User: The target is an RNA polymerase sigma-70 region 4 domain-containing protein from Actinomycetes.

Target sequence: MKEYTVTATRVHGLWELDVPGVGVTQSTTAGGAEEMVRDYLDCLGVAEADTAPIAIVWHIAPEIDARIIEAREDAAKAAELQAQASRINRETVVLLKERGMTGRDIAAVLGISEQRVSQLSKAA

Starting nanobody, numbered sequentially: QVQLQESGGGLVQAGGSLRLSCAVSGITFSKSILYWYRQAPGKQRELVAIILRKGSPQYADSAKGRFTISRDNTKNTVYLQMDNLKPEDTAVYYCNAFVGADDYWGQGTQVTVSS

Folding the sequences together gives this model.
């Protein structure tokens, strides 16, 4: 299945949509861009126009693009740290159960729900 | 043998309305993306509105809230309803059809909005 990474550039109040290897089209709104790309591909006879994965990369201005990238990178780092905390909690639940602690007490110590303690025990 | 014929232009007072039509033959209308462009004297041709094959409309900022694009696949016709017209809307209006990797253009219809 061919995947399309479309570059959308803000030009004179419009979005110019560059579909690599295919051509250029346009959308008046960001929200309509994916529908326009699919319609454009279908007009060109691309068999999988309705189902192909489409990713749109937005370009507005270098300084604004940089801010968007920074926020996205920070969000990714926060998600990584949250996943790490979850792994540490899972390992800690195992250690506390080995010491004979009840699920109720483990939940209180870790500041998580009893249901979450149960879920973490089962994943171990 | 492809023909795009605009009609409905003319002279109108500011605040008035016009409905443009573009009759299309020689292509499969239902498979085309349809556009209205306009060109004022001494200016570059600019996009006004788009209507996708399934009927979803899109509008340039200058048209939003005042103009409505629509299509009738049974009559092979695309329309532009223009309301609350302003002198700056004065231009030749062109319909354009994109189908099969080709663009087809009409010859245009003059819209003149007097103050």
């Amino acid at each position: 299945m061919k995947e399309y990474t479309v570059t959308a550039t803000r030009v004179h109040g419009l979005w110019e949509l560059d579909v690599p290897g295919v051509g250029v089209t346009q959308s008046t709104t960001a929200g309509g861009a994916e529908e326009m790309v699919r319609d454009y591909l279908d007009c060109l006879g691309v068999a999988e126009a309705d189902t192909a994965p489409i990713a749109i990369v937005w370009h507005i201005a270098p300084e604004i693009d940089a801010r968007i990238i920074e926020a996205r990178e920070d969000a990714a780092k926060a998600a990584e740290l949250q996943a790490q905390a979850s792994r540490i909690n899972r390992e800690t639940v195992v250690l506390l159960k080995e010491r004979g602690m009840t699920g109720r007490d483990i939940a209180a110590v870790l500041g998580i729900s009893e249901q979450r303690v149960s879920q973490l025990s089962k994943a171990a | 043998q492809v023909q795009l014929q605009e009609s409905g232009g003319g002279l109108v007072q500011a605040g008035g309305s016009l409905r443009l039509s573009c009759a299309v033959s020689g292509i499969t209308f239902s498979k085309s993306i349809l556009y209205w462009y306009r060109q004022a004297p001494g200016k570059q041709r600019e996009l006004v509105a788009i209507i996708l094959r399934k009927g979803s409309p899109q509008y340039a900022d200058s048209a939003k809230g005042r103009f409505t694009i629509s299509r009738d696949n049974t009559k092979n016709t695309v329309y532009l309803q223009m309301d609350n017209l302003k002198p700056e809307d004065t231009a030749v209006y062109y319909c354009n059809a994109f189908v099969g990797a080709d663009d087809y253009w009409g010859q245009g219809t003059q819209v003149t909005v007097s103050s």

Expert: Every structure and effect discussed here is a computed prediction, untested by experiment.

User: What does G100R/A101P do in the binder's CDR3? G100 makes a backbone hydrogen bond with target C43, and A101 grazes C43 and L44.

Expert: The prediction is essentially unchanged, so the starting design stays. R100 rests against target L44 without the backbone bond, and P101 makes no lasting contact. One interaction may simply offset another.

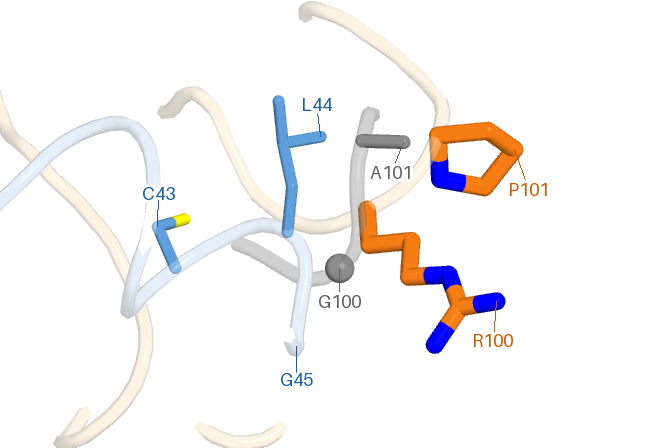
G100R/A101P is shown near target C43, L44 and G45, with old side chains gray, new ones orange and target residues blue. Throughout, dashed lines are the polar contacts of just the one model drawn; the description keeps to bonds found in a majority of the models.

User: What about L52Y? This CDR2 leucine lies against E35, M36 and D39 on a target helix.

Expert: It brings a large predicted loss. The binder cannot be placed reliably, so the new contacts are unknown. Tyrosine may be too bulky here.

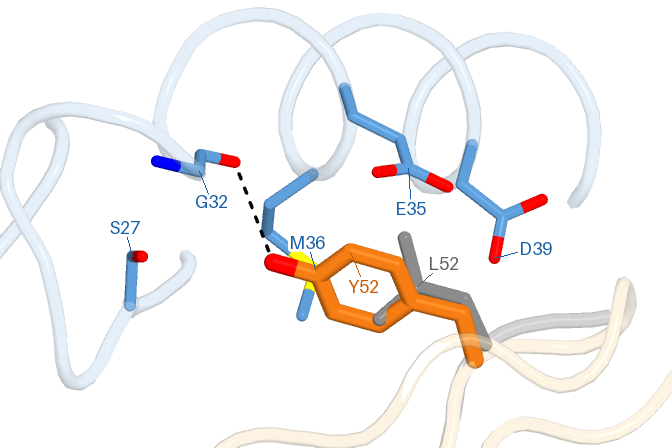
L52Y is shown with target E35, M36 and D39.

User: And L52N/Q58H? Besides L52's helix contacts, Q58 in CDR2 touches target S27 and T28, hydrogen bonding to S27 and the backbones of T28 and G32.

Expert: This candidate also suffers a large predicted loss, and its placement is uncertain. Asparagine offers less nonpolar surface, and histidine may not reproduce glutamine's bonds, but either could be responsible.

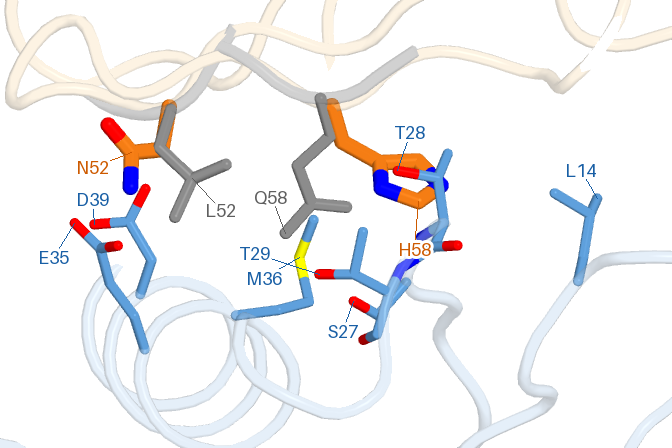
L52N/Q58H is overlaid on the earlier pose, near target S27, T28, E35, M36 and D39.

User: Suppose those same contacts are changed with L52K/Q58H?

Expert: Again the predicted loss is large, with no dependable binding arrangement. Lysine might seem suited to the target's acidic E35 and D39, but its effect cannot be separated from that of Q58H.

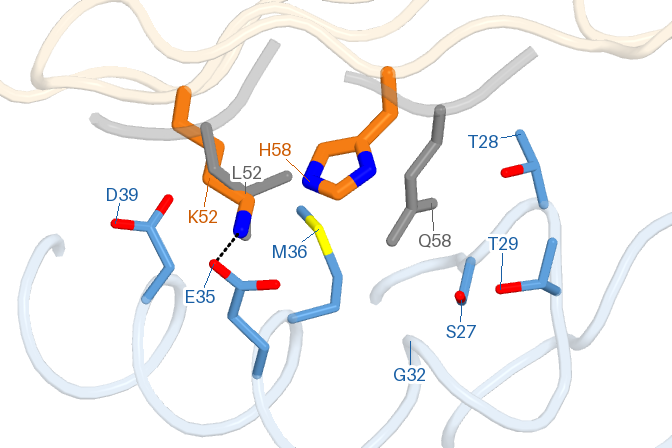
L52K/Q58H is shown with target S27, T28, E35, M36 and D39.

User: How does L52H alone fare against target E35, M36 and D39?

Expert: It gives a predicted loss. H52 touches all three and adds a hydrogen bond to D39, while binder R53 loses contact with target C43. Leucine's shape and nonpolar surface probably suit this spot better than an extra polar bond does.

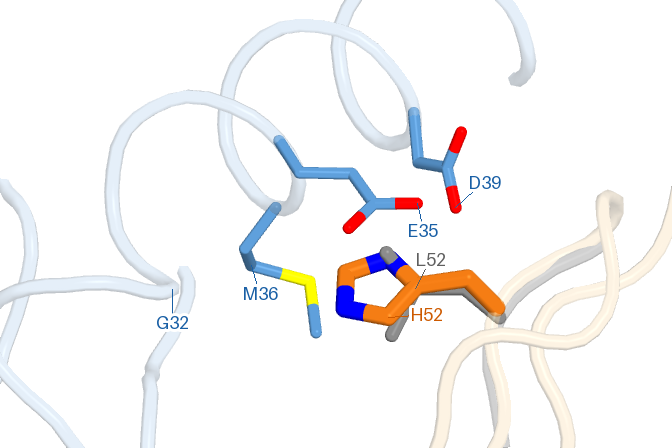
L52H is shown with target G32, E35, M36 and D39.

User: What happens with Q58V/A101F? Q58 bonds to target S27, T28 and G32, while A101 only brushes C43 and L44.

Expert: A large predicted loss follows, and the complex is too uncertain to read. Valine cannot make glutamine's side-chain hydrogen bonds, which is a plausible cause, though the bulky F101 could contribute.

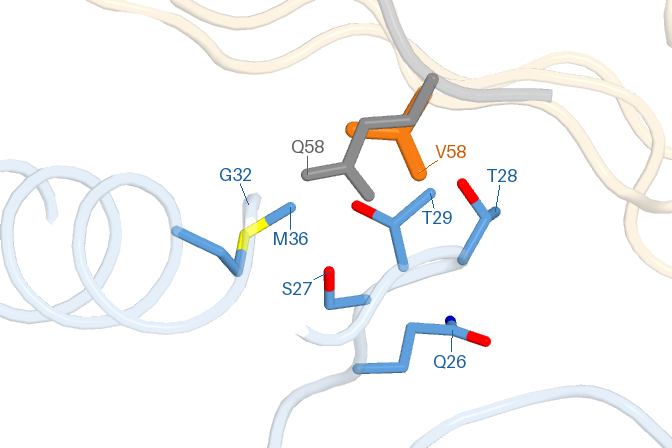
Q58V is overlaid on the earlier pose, near target S27, T28 and G32.

User: And Y35K/R53Q? Y35 in CDR1 skims target T25 and Q26. R53 in CDR2 touches target D39, D42 and C43, forms salt bridges with both aspartates, and hydrogen bonds to D39 through its backbone.

Expert: The pair produces a large predicted loss, without a trustworthy pose. Removing a positive charge beside two aspartates is a likely reason, but Y35K is not tested separately.

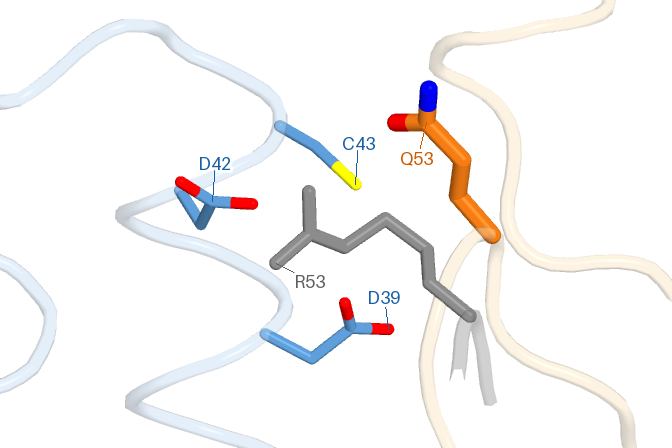
R53Q is shown with target D39, D42 and C43.

User: What does I33K do? This CDR1 isoleucine sits against target D39 and C43.

Expert: The result is a predicted loss. K33 forms a salt bridge with D39 and touches M36 and C43, but the binder's framework Y37 loses its hydrogen bond to target Q26. The new charge pair may not repay the cost of partly burying a lysine.

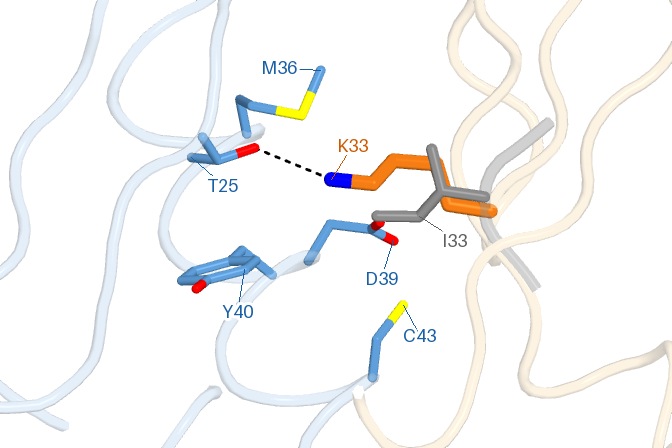
I33K is shown with target M36, D39, Y40 and C43.

User: What about F98R in CDR3, where phenylalanine nestles against target Y40, C43 and L44?

Expert: That is a predicted loss too. R98 only grazes target V24, T25 and C43, and both binder I33 and G100 lose their interactions with C43. This hydrophobic patch appears to suit a charged side chain poorly.

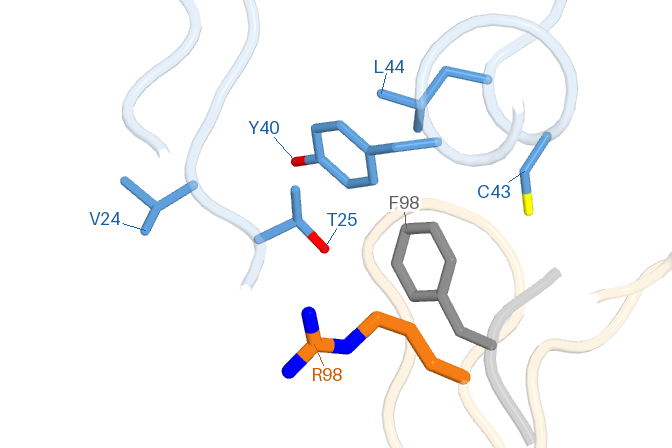
F98R is shown with target V24, T25, Y40, C43 and L44.

User: And F98M, at the same Y40, C43 and L44 patch?

Expert: It yields a predicted gain and becomes the best design so far. M98 keeps all three contacts. Binder I33 now reaches target M36 as I50 leaves it, and binder R53 trades its salt bridge with D39 for a bond to D42's backbone. Methionine preserves the nonpolar contact, and its flexibility may let the neighbors settle differently.

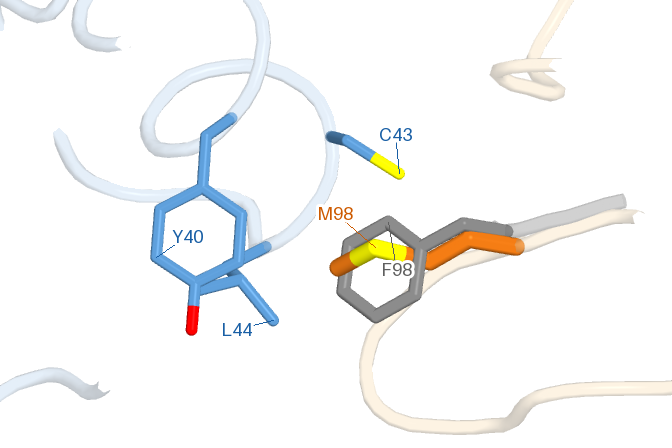
F98M is shown with target Y40, C43 and L44.

User: With M98 in place, what does S56G/Y59R do in CDR2? S56 hydrogen bonds to target E35, and Y59's backbone bonds to target T28.

Expert: The predicted loss is large, and the binder has no reliable placement. Glycine removes the serine hydroxyl and may loosen the loop, although this pair alone cannot assign the cause.

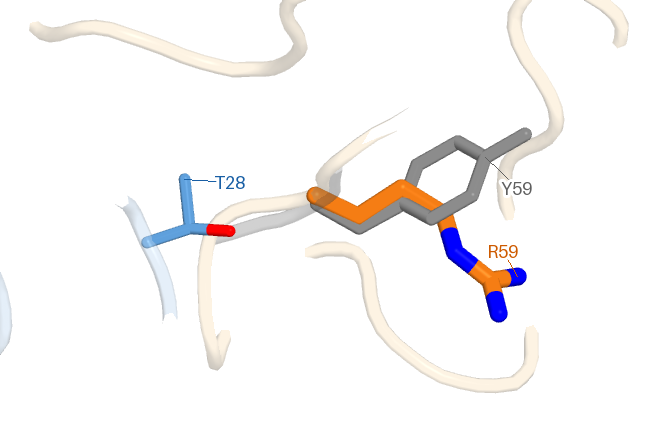
Y59R is shown with target T28.

User: How about Y59D, at that backbone bond to target T28?

Expert: The prediction holds about level, so Y59 stays. D59 keeps the bond, and binder I50 picks up contact with target Q26. A bond made by the backbone can plausibly survive very different side chains.

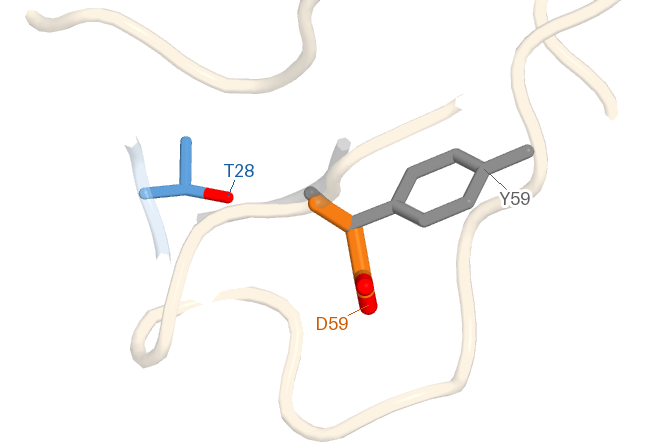
Y59D is shown with target T28.

User: What does G100R alone do to the M98 design, where G100 has a backbone bond with target C43?

Expert: It causes a large predicted loss. R100 keeps that bond, so the contacts do not explain the drop.

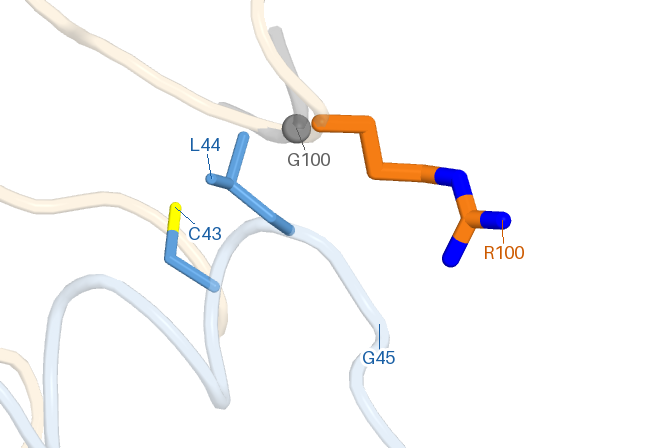
G100R is shown with target C43, L44 and G45.

User: And Y59R/V99A? Y59 has its backbone bond to target T28, and V99 in CDR3 lightly touches target C43.

Expert: Together they give a predicted gain, making this the best design so far. R59 keeps the bond and A99 still grazes C43, so the contacts reveal no cause, and neither replacement can take the credit alone. R59 is tolerated here, which points toward S56G in the earlier loss.

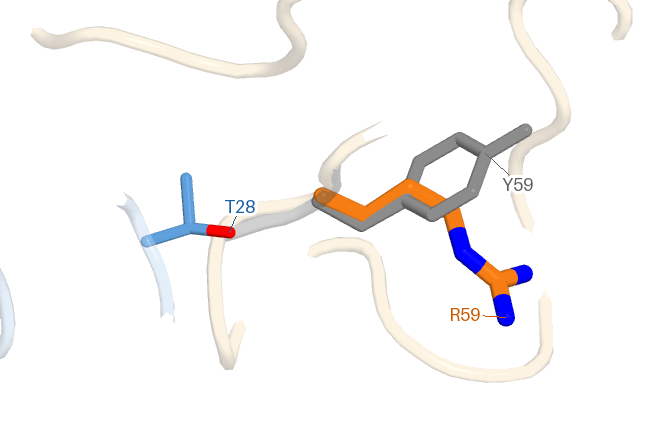
Y59R is shown with target T28.

User: Building on that, what about L34M/M98F? L34 in CDR1 has no stable target contact, and M98 lies against target Y40, C43 and L44.

Expert: This candidate shows a predicted loss and is not kept. F98 covers the same patch, and M34 makes no steady contact. Binder I50 regains target M36, while binder R53 loses its bond to D42's backbone. M34 might disturb the nanobody's core, but the two effects are not separated.

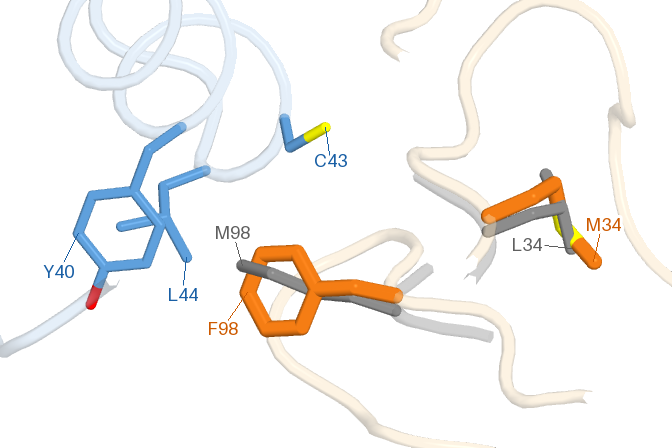
L34M/M98F is shown with target Y40, C43 and L44.

User: What about M98F/G100R? M98 touches target Y40, C43 and L44, and in the best design so far G100 only skims C43 and L44.

Expert: The outcome is a predicted gain, and both replacements are kept. F98 holds the patch, while R100 and binder A101 each form a backbone hydrogen bond with target C43. Binder I50 regains target M36, and binder R53 adds a salt bridge to target D50 but loses C43 and its bond to D42's backbone. Both replacements also appear in losing candidates, so the benefit probably depends on the surrounding CDR3 sequence.

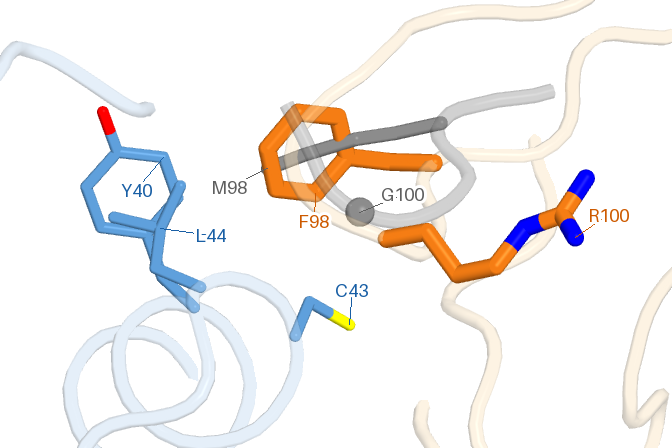
M98F/G100R is shown with target Y40, C43 and L44.

User: Which design comes out best overall?

Expert: That last candidate does, with a large predicted gain over the start and a confidently modelled interface. Its net change is Y59R/V99A/G100R, since position 98 returns to phenylalanine.

Final sequence: QVQLQESGGGLVQAGGSLRLSCAVSGITFSKSILYWYRQAPGKQRELVAIILRKGSPQRADSAKGRFTISRDNTKNTVYLQMDNLKPEDTAVYYCNAFARADDYWGQGTQVTVSS

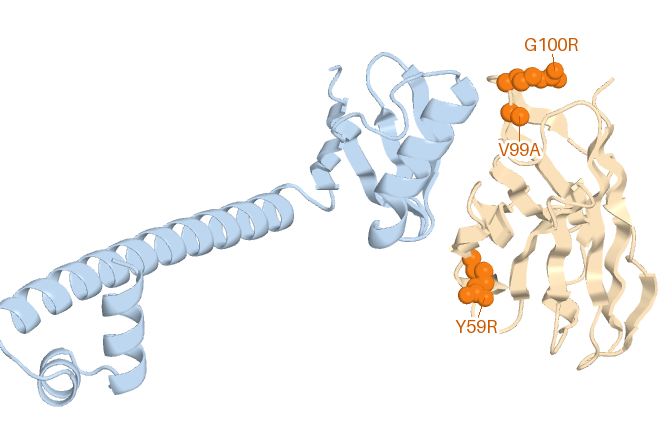
The final complex is shown with the target pale blue, the binder pale orange and side chains that differ from the start as orange spheres.

User: What does this target want from a binder?

Expert: The predictions favor nonpolar side chains against the target's helix: binder I33, I50 and L52 around M36 and D39, and phenylalanine or methionine at 98 against Y40, C43 and L44. Framework L47 adds contact with target L14.

Polar contacts complete the modelled interface. Binder R53 pairs with target D39, D42 and D50, S56 bonds to E35, Y37 to Q26, and Q58 to S27, T28 and G32. R53, S56 and Q58 look worth keeping, though each is replaced only alongside another residue. Binder positions 59, 100 and 101 hydrogen bond through their backbones. Position 59 tolerates varied side chains, whereas arginine at 100 is favored only with F98, R59 and A99 present.

The predictions argue against lysine at 33, arginine at 98, and larger or more polar residues at 52. Even beside this acidic helix, an added salt bridge or hydrogen bond does not appear to make up for giving up a well-fitting hydrophobic side chain.